Substitutions in a minibinder against an HPt domain-containing protein

The target is an HPt domain-containing protein from Bacteriovoracales.

Target sequence: MGKIIDHAQLNEAVDNDQDVIDVIAQTYLDTYEELYSALKNAYDEKAPDELSRAAHTLKGAISMFFNEALANELQKLEIEAKEGKIRIEASDIEQIKDTLDMLATELKELISDN

Starting binder sequence: MSEEEREDMKERLEEILEKFLERAEELIERYEETGDEEVLKRLKSRYSAMFAVATGYDMYDPDPEFLERVEEARERVEEALEQ

In silico complex, binder last:
């Protein structure tokens, strides 16, 4: 049973169109590591403008999977970084990667079952 | 990914985005006419999907005029959702 994806909201958002789900899932799998690397690099360099943009982009990439906790964390990071503040800790950045990897695993299973 | 496969994905994402835009406009009108909370929930879901697909599309050498249309529509939906 998947814990990262809200399947009910995902299917509602795309009118139960499995082809749409497959395209979006493949897009995430193709791109998420690059999006995370941008976030990590901006954090490591303490570059607030880059960090805000990376958080915004990553928030977009995961939005249709309806993980409220992840989306809220990325939004908070985006807003604070836009104000020039980097309050997130390195362990939180690494936890984001763990969550993105779990999402990737769930999406790979979703594509395989269809 | 081959260049042919990348172009195909770009076209698929454009088709999906067009459908999402049309549905979002319909939901905005319906919500403005009815105040139905269920319609608002559907609009929120559609916004999230539009955001995700647009983010992916941006990575596939997007048509800048189409991307601008999508971003403007997302802003209109976001304003309707104002939180």
């Amino acid at each position: 049973m998947g814990k990262i994806i809200d399947h009910a909201q995902l299917n509602e958002a795309v009118d139960n169109d499995q082809d749409v789900i497959d395209v979006i899932a493949q897009t995430y799998l193709d791109t998420y590591e690059e999006l995370y690397s941008a976030l990590k690099n901006a954090y490591d360099e303490k570059a607030p403008d880059e960090l805000s943009r990376a958080a915004h982009t990553l928030k977009g990439a995961i939005s249709m999977f309806f993980n409220e906790a992840l989306a809220n964390e990325l939004q908070k990071l985006e807003i604070e970084a836009k104000e020039g503040k980097i309050r997130i800790e390195a362990s939180d950045i690494e936890q984001i990667k763990d969550t993105l990897d779990m999402l990737a695993t769930e999406l790979k299973e979703l594509i395989s079952d269809n | 990914m081959s260049e042919e496969e990348r172009e195909d994905m770009k076209e698929r994402l454009e088709e999906i985005l067009e459908k999402f835009l049309e549905r979002a406009e319909e939901l905005i009108e319906r919500y403005e006419e009815t105040g139905d909370e269920e319609v608002l929930k559907r609009l929120k879901s559609r916004y999230s999907a539009m955001f995700a697909v647009a983010t992916g599309y941006d990575m596939y050498d997007p048509d800048p005029e189409f991307l601008e249309r999508v971003e403007e529509a997302r802003e209109r939906v976001e304003e309707a959702l104002e939180q």

All structures here are modeled, and the effects on binding are computed estimates that no experiment has tested.

Step 1. R12A is expected to leave the complex about as stable as that of the reference, the best design so far, which here is the starting binder. R12, in the binder's first helix, lies against target V23, whereas alanine makes no lasting contact. That contact appears dispensable, and the reference stays.

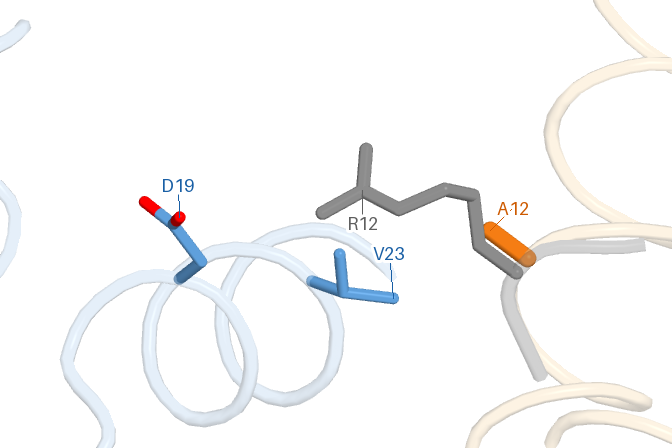
R12A near target D19 and V23, with the old side chain gray, the new one orange and target residues blue. Here and below, any dashes link polar atoms that lie close in one sampled model; the description keeps to bonds found in a majority of the models.

Step 2. Binding by the L13K+I16M+F20M+S48Y variant is predicted to trail the reference by a wide margin. In the reference, binder L13, I16 and F20 cover target V20 and V23, while S48, in the second helix, meets target S63 and F66. The variant cannot be placed reliably on the target. A charge in the hydrophobic patch or crowding by tyrosine could be responsible, and all four substitutions are dropped.

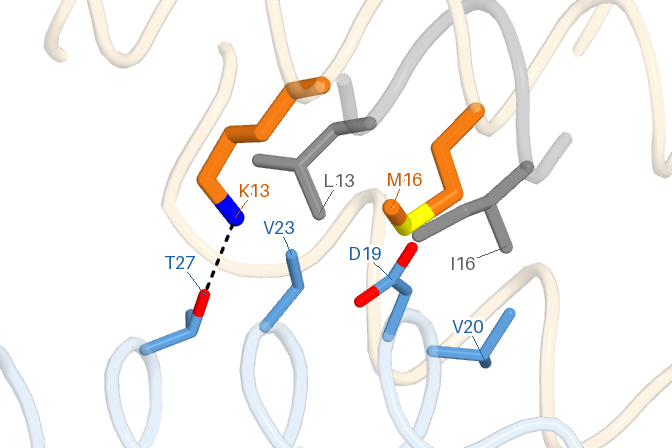
I16M and L13K with target D19, V20, V23 and T27.

Step 3. Flag on R42M+S45A+S48A+Y60F: probably no change in predicted affinity. Binder position 42 still only grazes target E12, and the alanines keep the serines' contacts with target A13, S63 and F66, suggesting that neither hydroxyl is needed. In the loop after the second helix, F60 trades tyrosine's hydrogen bond to target D30 for packing against target T31. The reference stays.

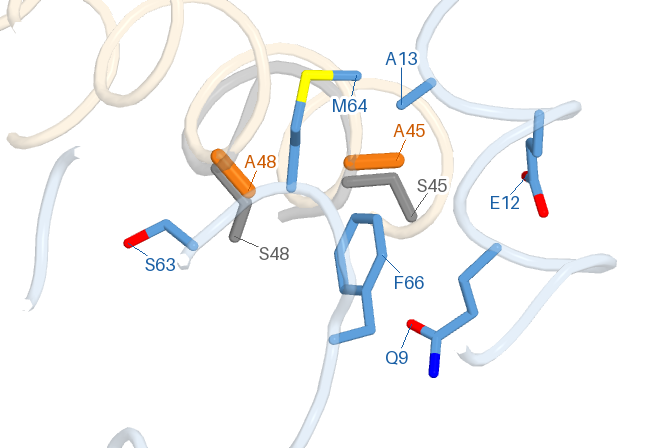
S48A and S45A with target Q9, E12, A13, S63, M64 and F66.

Step 4. F51Y+G56H+M59V+Y60R is expected to weaken the complex. Binder Y51 hydrogen-bonds to target H56 but loses packing on target K59 and S63. The new histidine reaches target T27, Y28 and A61, and binder R60 forms a salt bridge with target D30. However, the short V59 gives up methionine's packing on target T31, E34 and L35. The lost packing may outweigh the new contacts, and the set is discarded.

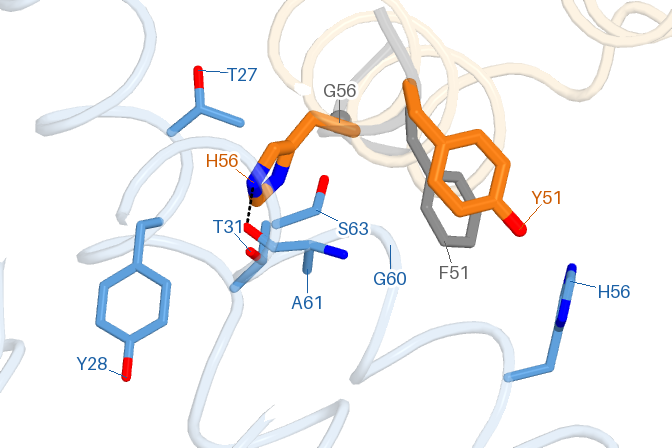
F51Y and G56H with target T27, Y28, T31, H56, G60, A61 and S63.

Step 5. Modeled binding by the M9Q+F51S+V53K variant falls far behind the reference, and no dependable bound arrangement emerges. The original side chains rest on the target: M9 on Q26, F51 on H56, K59, G60 and S63, and V53 on I24. Making all three polar plausibly removes too much hydrophobic surface, though their separate effects are unknown. None is kept.

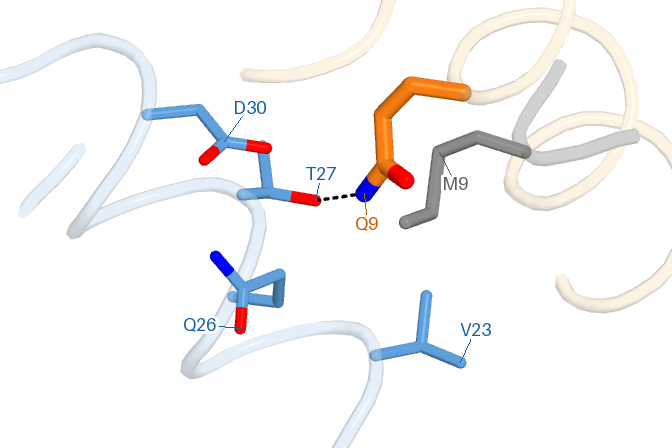
M9Q with target V23, Q26, T27 and D30.

Step 6. Flag on M1K: predicted affinity is about the same. Methionine at the binder's N-terminus only brushes target D30, whereas lysine lies against it and forms a salt bridge. Binder M9 also gains contact with target T27. An exposed ion pair on a flexible end may add little because water competes for both charges. The reference stays.

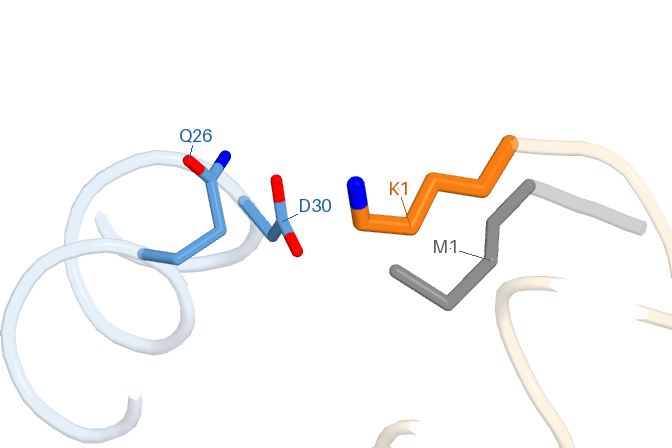
M1K with target Q26 and D30.

Step 7. S48A is expected to leave the strength of the complex essentially unchanged. Alanine sits against target S63 and F66 just as serine does. This isolates one substitution from step 3 and supports the view that the hydroxyl is optional. The reference keeps S48.

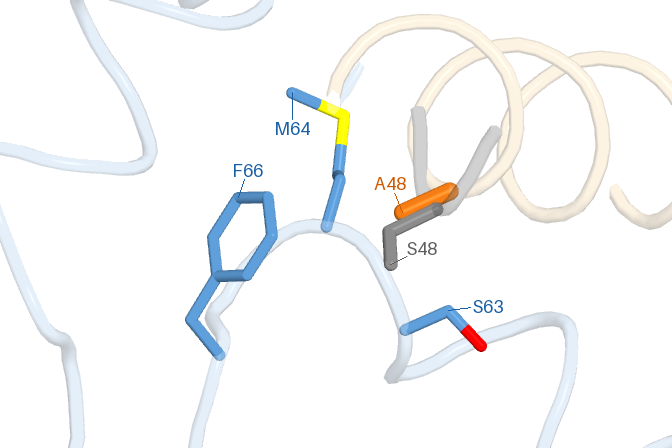
S48A with target S63, M64 and F66.

Step 8. Predicted binding by the R42Q variant resembles that of the reference. Both side chains, in the binder's second helix, make only glancing contact with target E12. As with methionine in step 3, removing the charge seems to cost little in this design, and R42 stays.

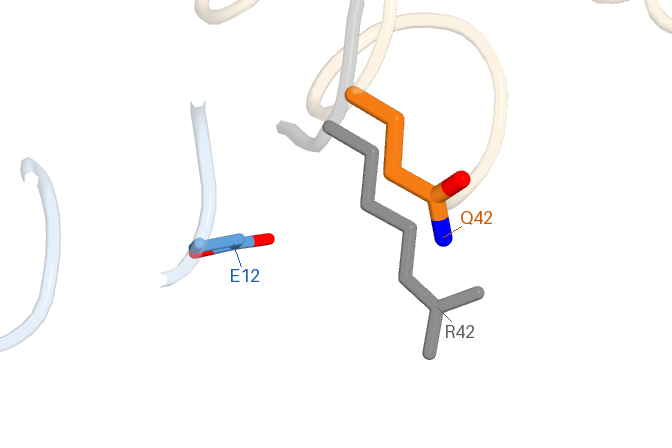
R42Q with target E12.

Step 9. Flag on R46K: little or no shift in computed affinity. Lysine preserves arginine's hydrogen bond to the backbone of target A13 and its salt bridge with target D15. Either long, positive side chain seems to serve this part of the second helix. The reference is unchanged.

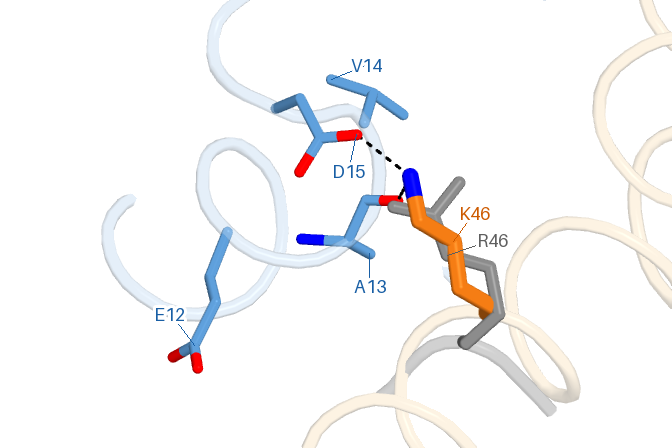
R46K with target E12, A13, V14 and D15.

Step 10. G56F is expected to strengthen the complex greatly. Glycine, late in the binder's second helix, scarcely reaches target T27, but phenylalanine nestles against target I24, T27, Y28 and A61. The ring probably fills a largely hydrophobic hollow that glycine leaves empty. Histidine reaches much of this site in step 4, but is more polar and comes with other substitutions. Elsewhere, binder R42, S48 and Y60 gain contacts with target E12, S63 and T27, respectively, while binder M9, R12 and L13 loosen from the target. G56F becomes the reference.

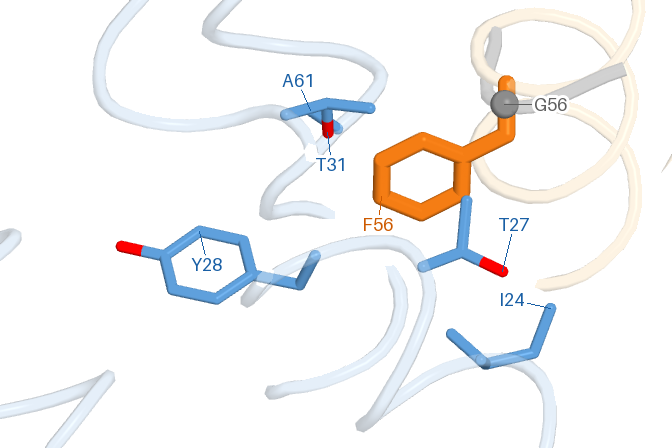
G56F with target I24, T27, Y28, T31 and A61.

Step 11. Binding by the S45A+A52T+Y60F variant is predicted to surpass the reference. Binder A52 touches target M64 and bonds to target S63 through its backbone. Threonine hydrogen-bonds to the backbone of target G60, S63 and M64 and packs on target A61 and M64. Binder A45 adds target E12 and F66 to its contact with A13, F60 stays on target T27, and S48 loses its backbone bond to target S63. The other two substitutions belong to the neutral set in step 3, which points toward A52T without isolating it. All three enter the reference.

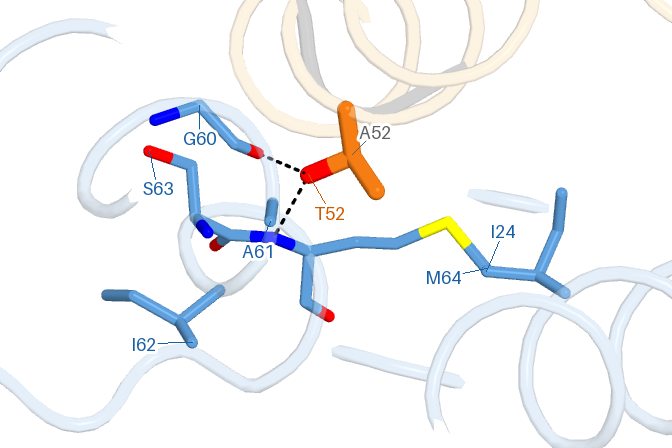
A52T with target I24, G60, A61, I62, S63 and M64.

Step 12. Flag on R23Y+S48H+T52Y+F56M: a large predicted affinity loss. Binder Y23 forfeits arginine's salt bridge with target D15, although H48 keeps serine's packing partners. The bulky Y52 bonds to the backbone of target I24 and Y28 in place of threonine's partners, and binder M56 no longer packs on those two residues. Binder V53 also leaves target I24. Disruption around positions 52 and 56 is a plausible cause, and the reference stays.

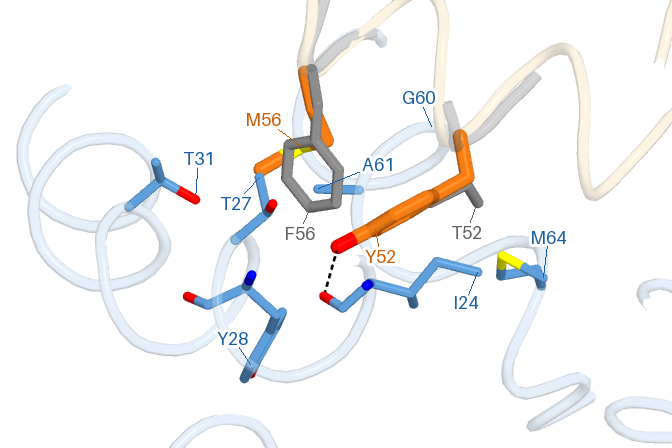
T52Y and F56M with target I24, T27, Y28, T31, G60, A61 and M64.

Step 13. L13I+F20M+F56E is expected to weaken the complex severely. Binder position 13 remains marginal, and M20 only skims target V20, where phenylalanine packs. Binder E56 retains target I24 and T27 but loses Y28 and A61. A carboxylate is costly to bury in such a nonpolar site, which may explain much of the loss, although F20M could contribute. The set is dropped.

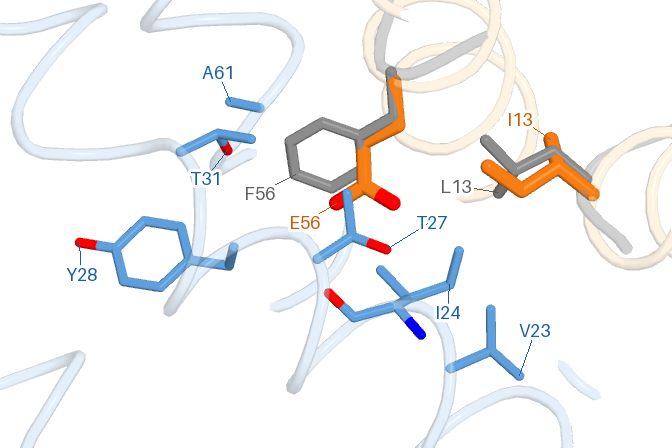
F56E and L13I with target V23, I24, T27, Y28, T31 and A61.

Step 14. Computed binding by the L13A+E38T+S48T+A49H variant lags far behind the reference. Binder positions 13 and 48 end up without stable contacts, and E38T removes a like charge near target E12. Binder A49 rests on target M64, whereas histidine bonds to that residue's backbone and presses on target A13 and F66. Meanwhile, binder R42 loses its salt bridge with target E12, and A45 leaves target A13. The larger side chains may wedge this stretch of helix away. None is kept.

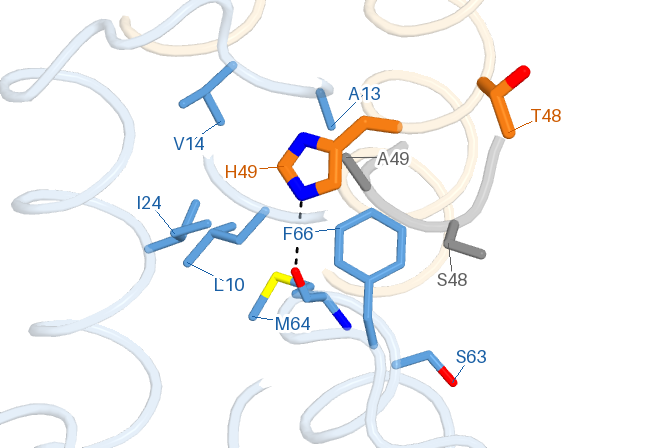
A49H and S48T with target L10, A13, V14, I24, S63, M64 and F66.

Step 15. Flag on I16V+K44R+R46K+V53A: a predicted affinity gain. Binder V16 still covers target V20 and V23, position 44 has no lasting contact either way, and K46 keeps arginine's interactions. Binder A53 draws back from target I24, and A45 loses target E12. However, binder R12 and L13 return to target V23, and F20 adds target V14. Smaller side chains may let the first helix settle closer, but the contacts single out no one substitution. All four join the reference.

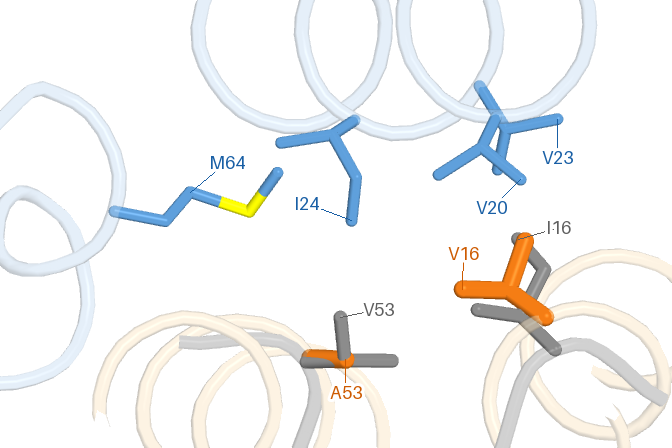
I16V and V53A with target V20, V23, I24 and M64.

Step 16. M9I+T52I+A53I+F56L is expected to weaken the complex substantially. Binder I9 gains packing on target T27, and I53 on target I24 and M64. Yet I52 lacks threonine's hydrogen bonds, and L56 falls short of target I24 and Y28. The binder shifts, pulling L13 off target V23 and R42 off target E12. Hydrophobicity alone seems a poor replacement for shape and hydrogen bonding, and the set is discarded.

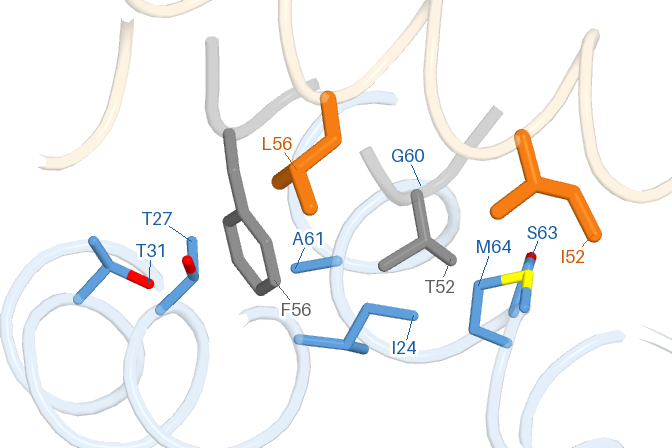
T52I and F56L with target I24, T27, T31, G60, A61, S63 and M64.

The best design is the reference from step 15, carrying I16V+K44R+S45A+R46K+A52T+V53A+G56F+Y60F. Its interface is modeled with confidence, and it is predicted to bind far better than the starting binder.

Final binder sequence: MSEEEREDMKERLEEVLEKFLERAEELIERYEETGDEEVLKRLRAKYSAMFTAATFYDMFDPDPEFLERVEEARERVEEALEQ

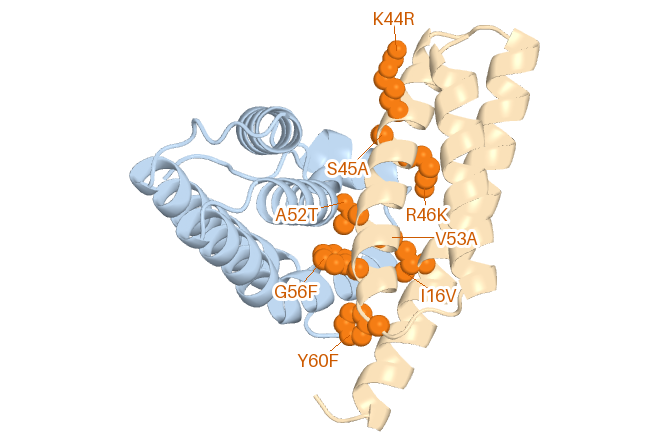
The final complex, with the target pale blue, the binder pale orange and side chains that differ from the start as orange spheres.

The predictions favor a binder whose second helix fits closely against the target. The clearest preference is phenylalanine at binder position 56, against target I24, T27, Y28 and A61, the only gain traced to a single substitution. Beside it, they favor threonine at 52, small enough to fit and able to hydrogen-bond to the target backbone at G60, S63 and M64. Binder F51 on target H56, K59 and G60, and M59 on target T31 and L35, extend the packing, while positions 45, 48, 49 and 53 appear to suit small side chains.

On the first helix, the models favor hydrophobic residues at 13, 16 and 20 over target V14, V20 and V23. Positive side chains at binder 19, 23, 42 and 46 pair with target D17, D15 and E12, although the extra salt bridge tried at the N-terminus brings no predicted benefit. With the caution that each comes from a combined variant, the changes to avoid are replacing F56, losing the hydroxyl or adding bulk at 52, enlarging 48 or 49, and putting charges into the hydrophobic patches.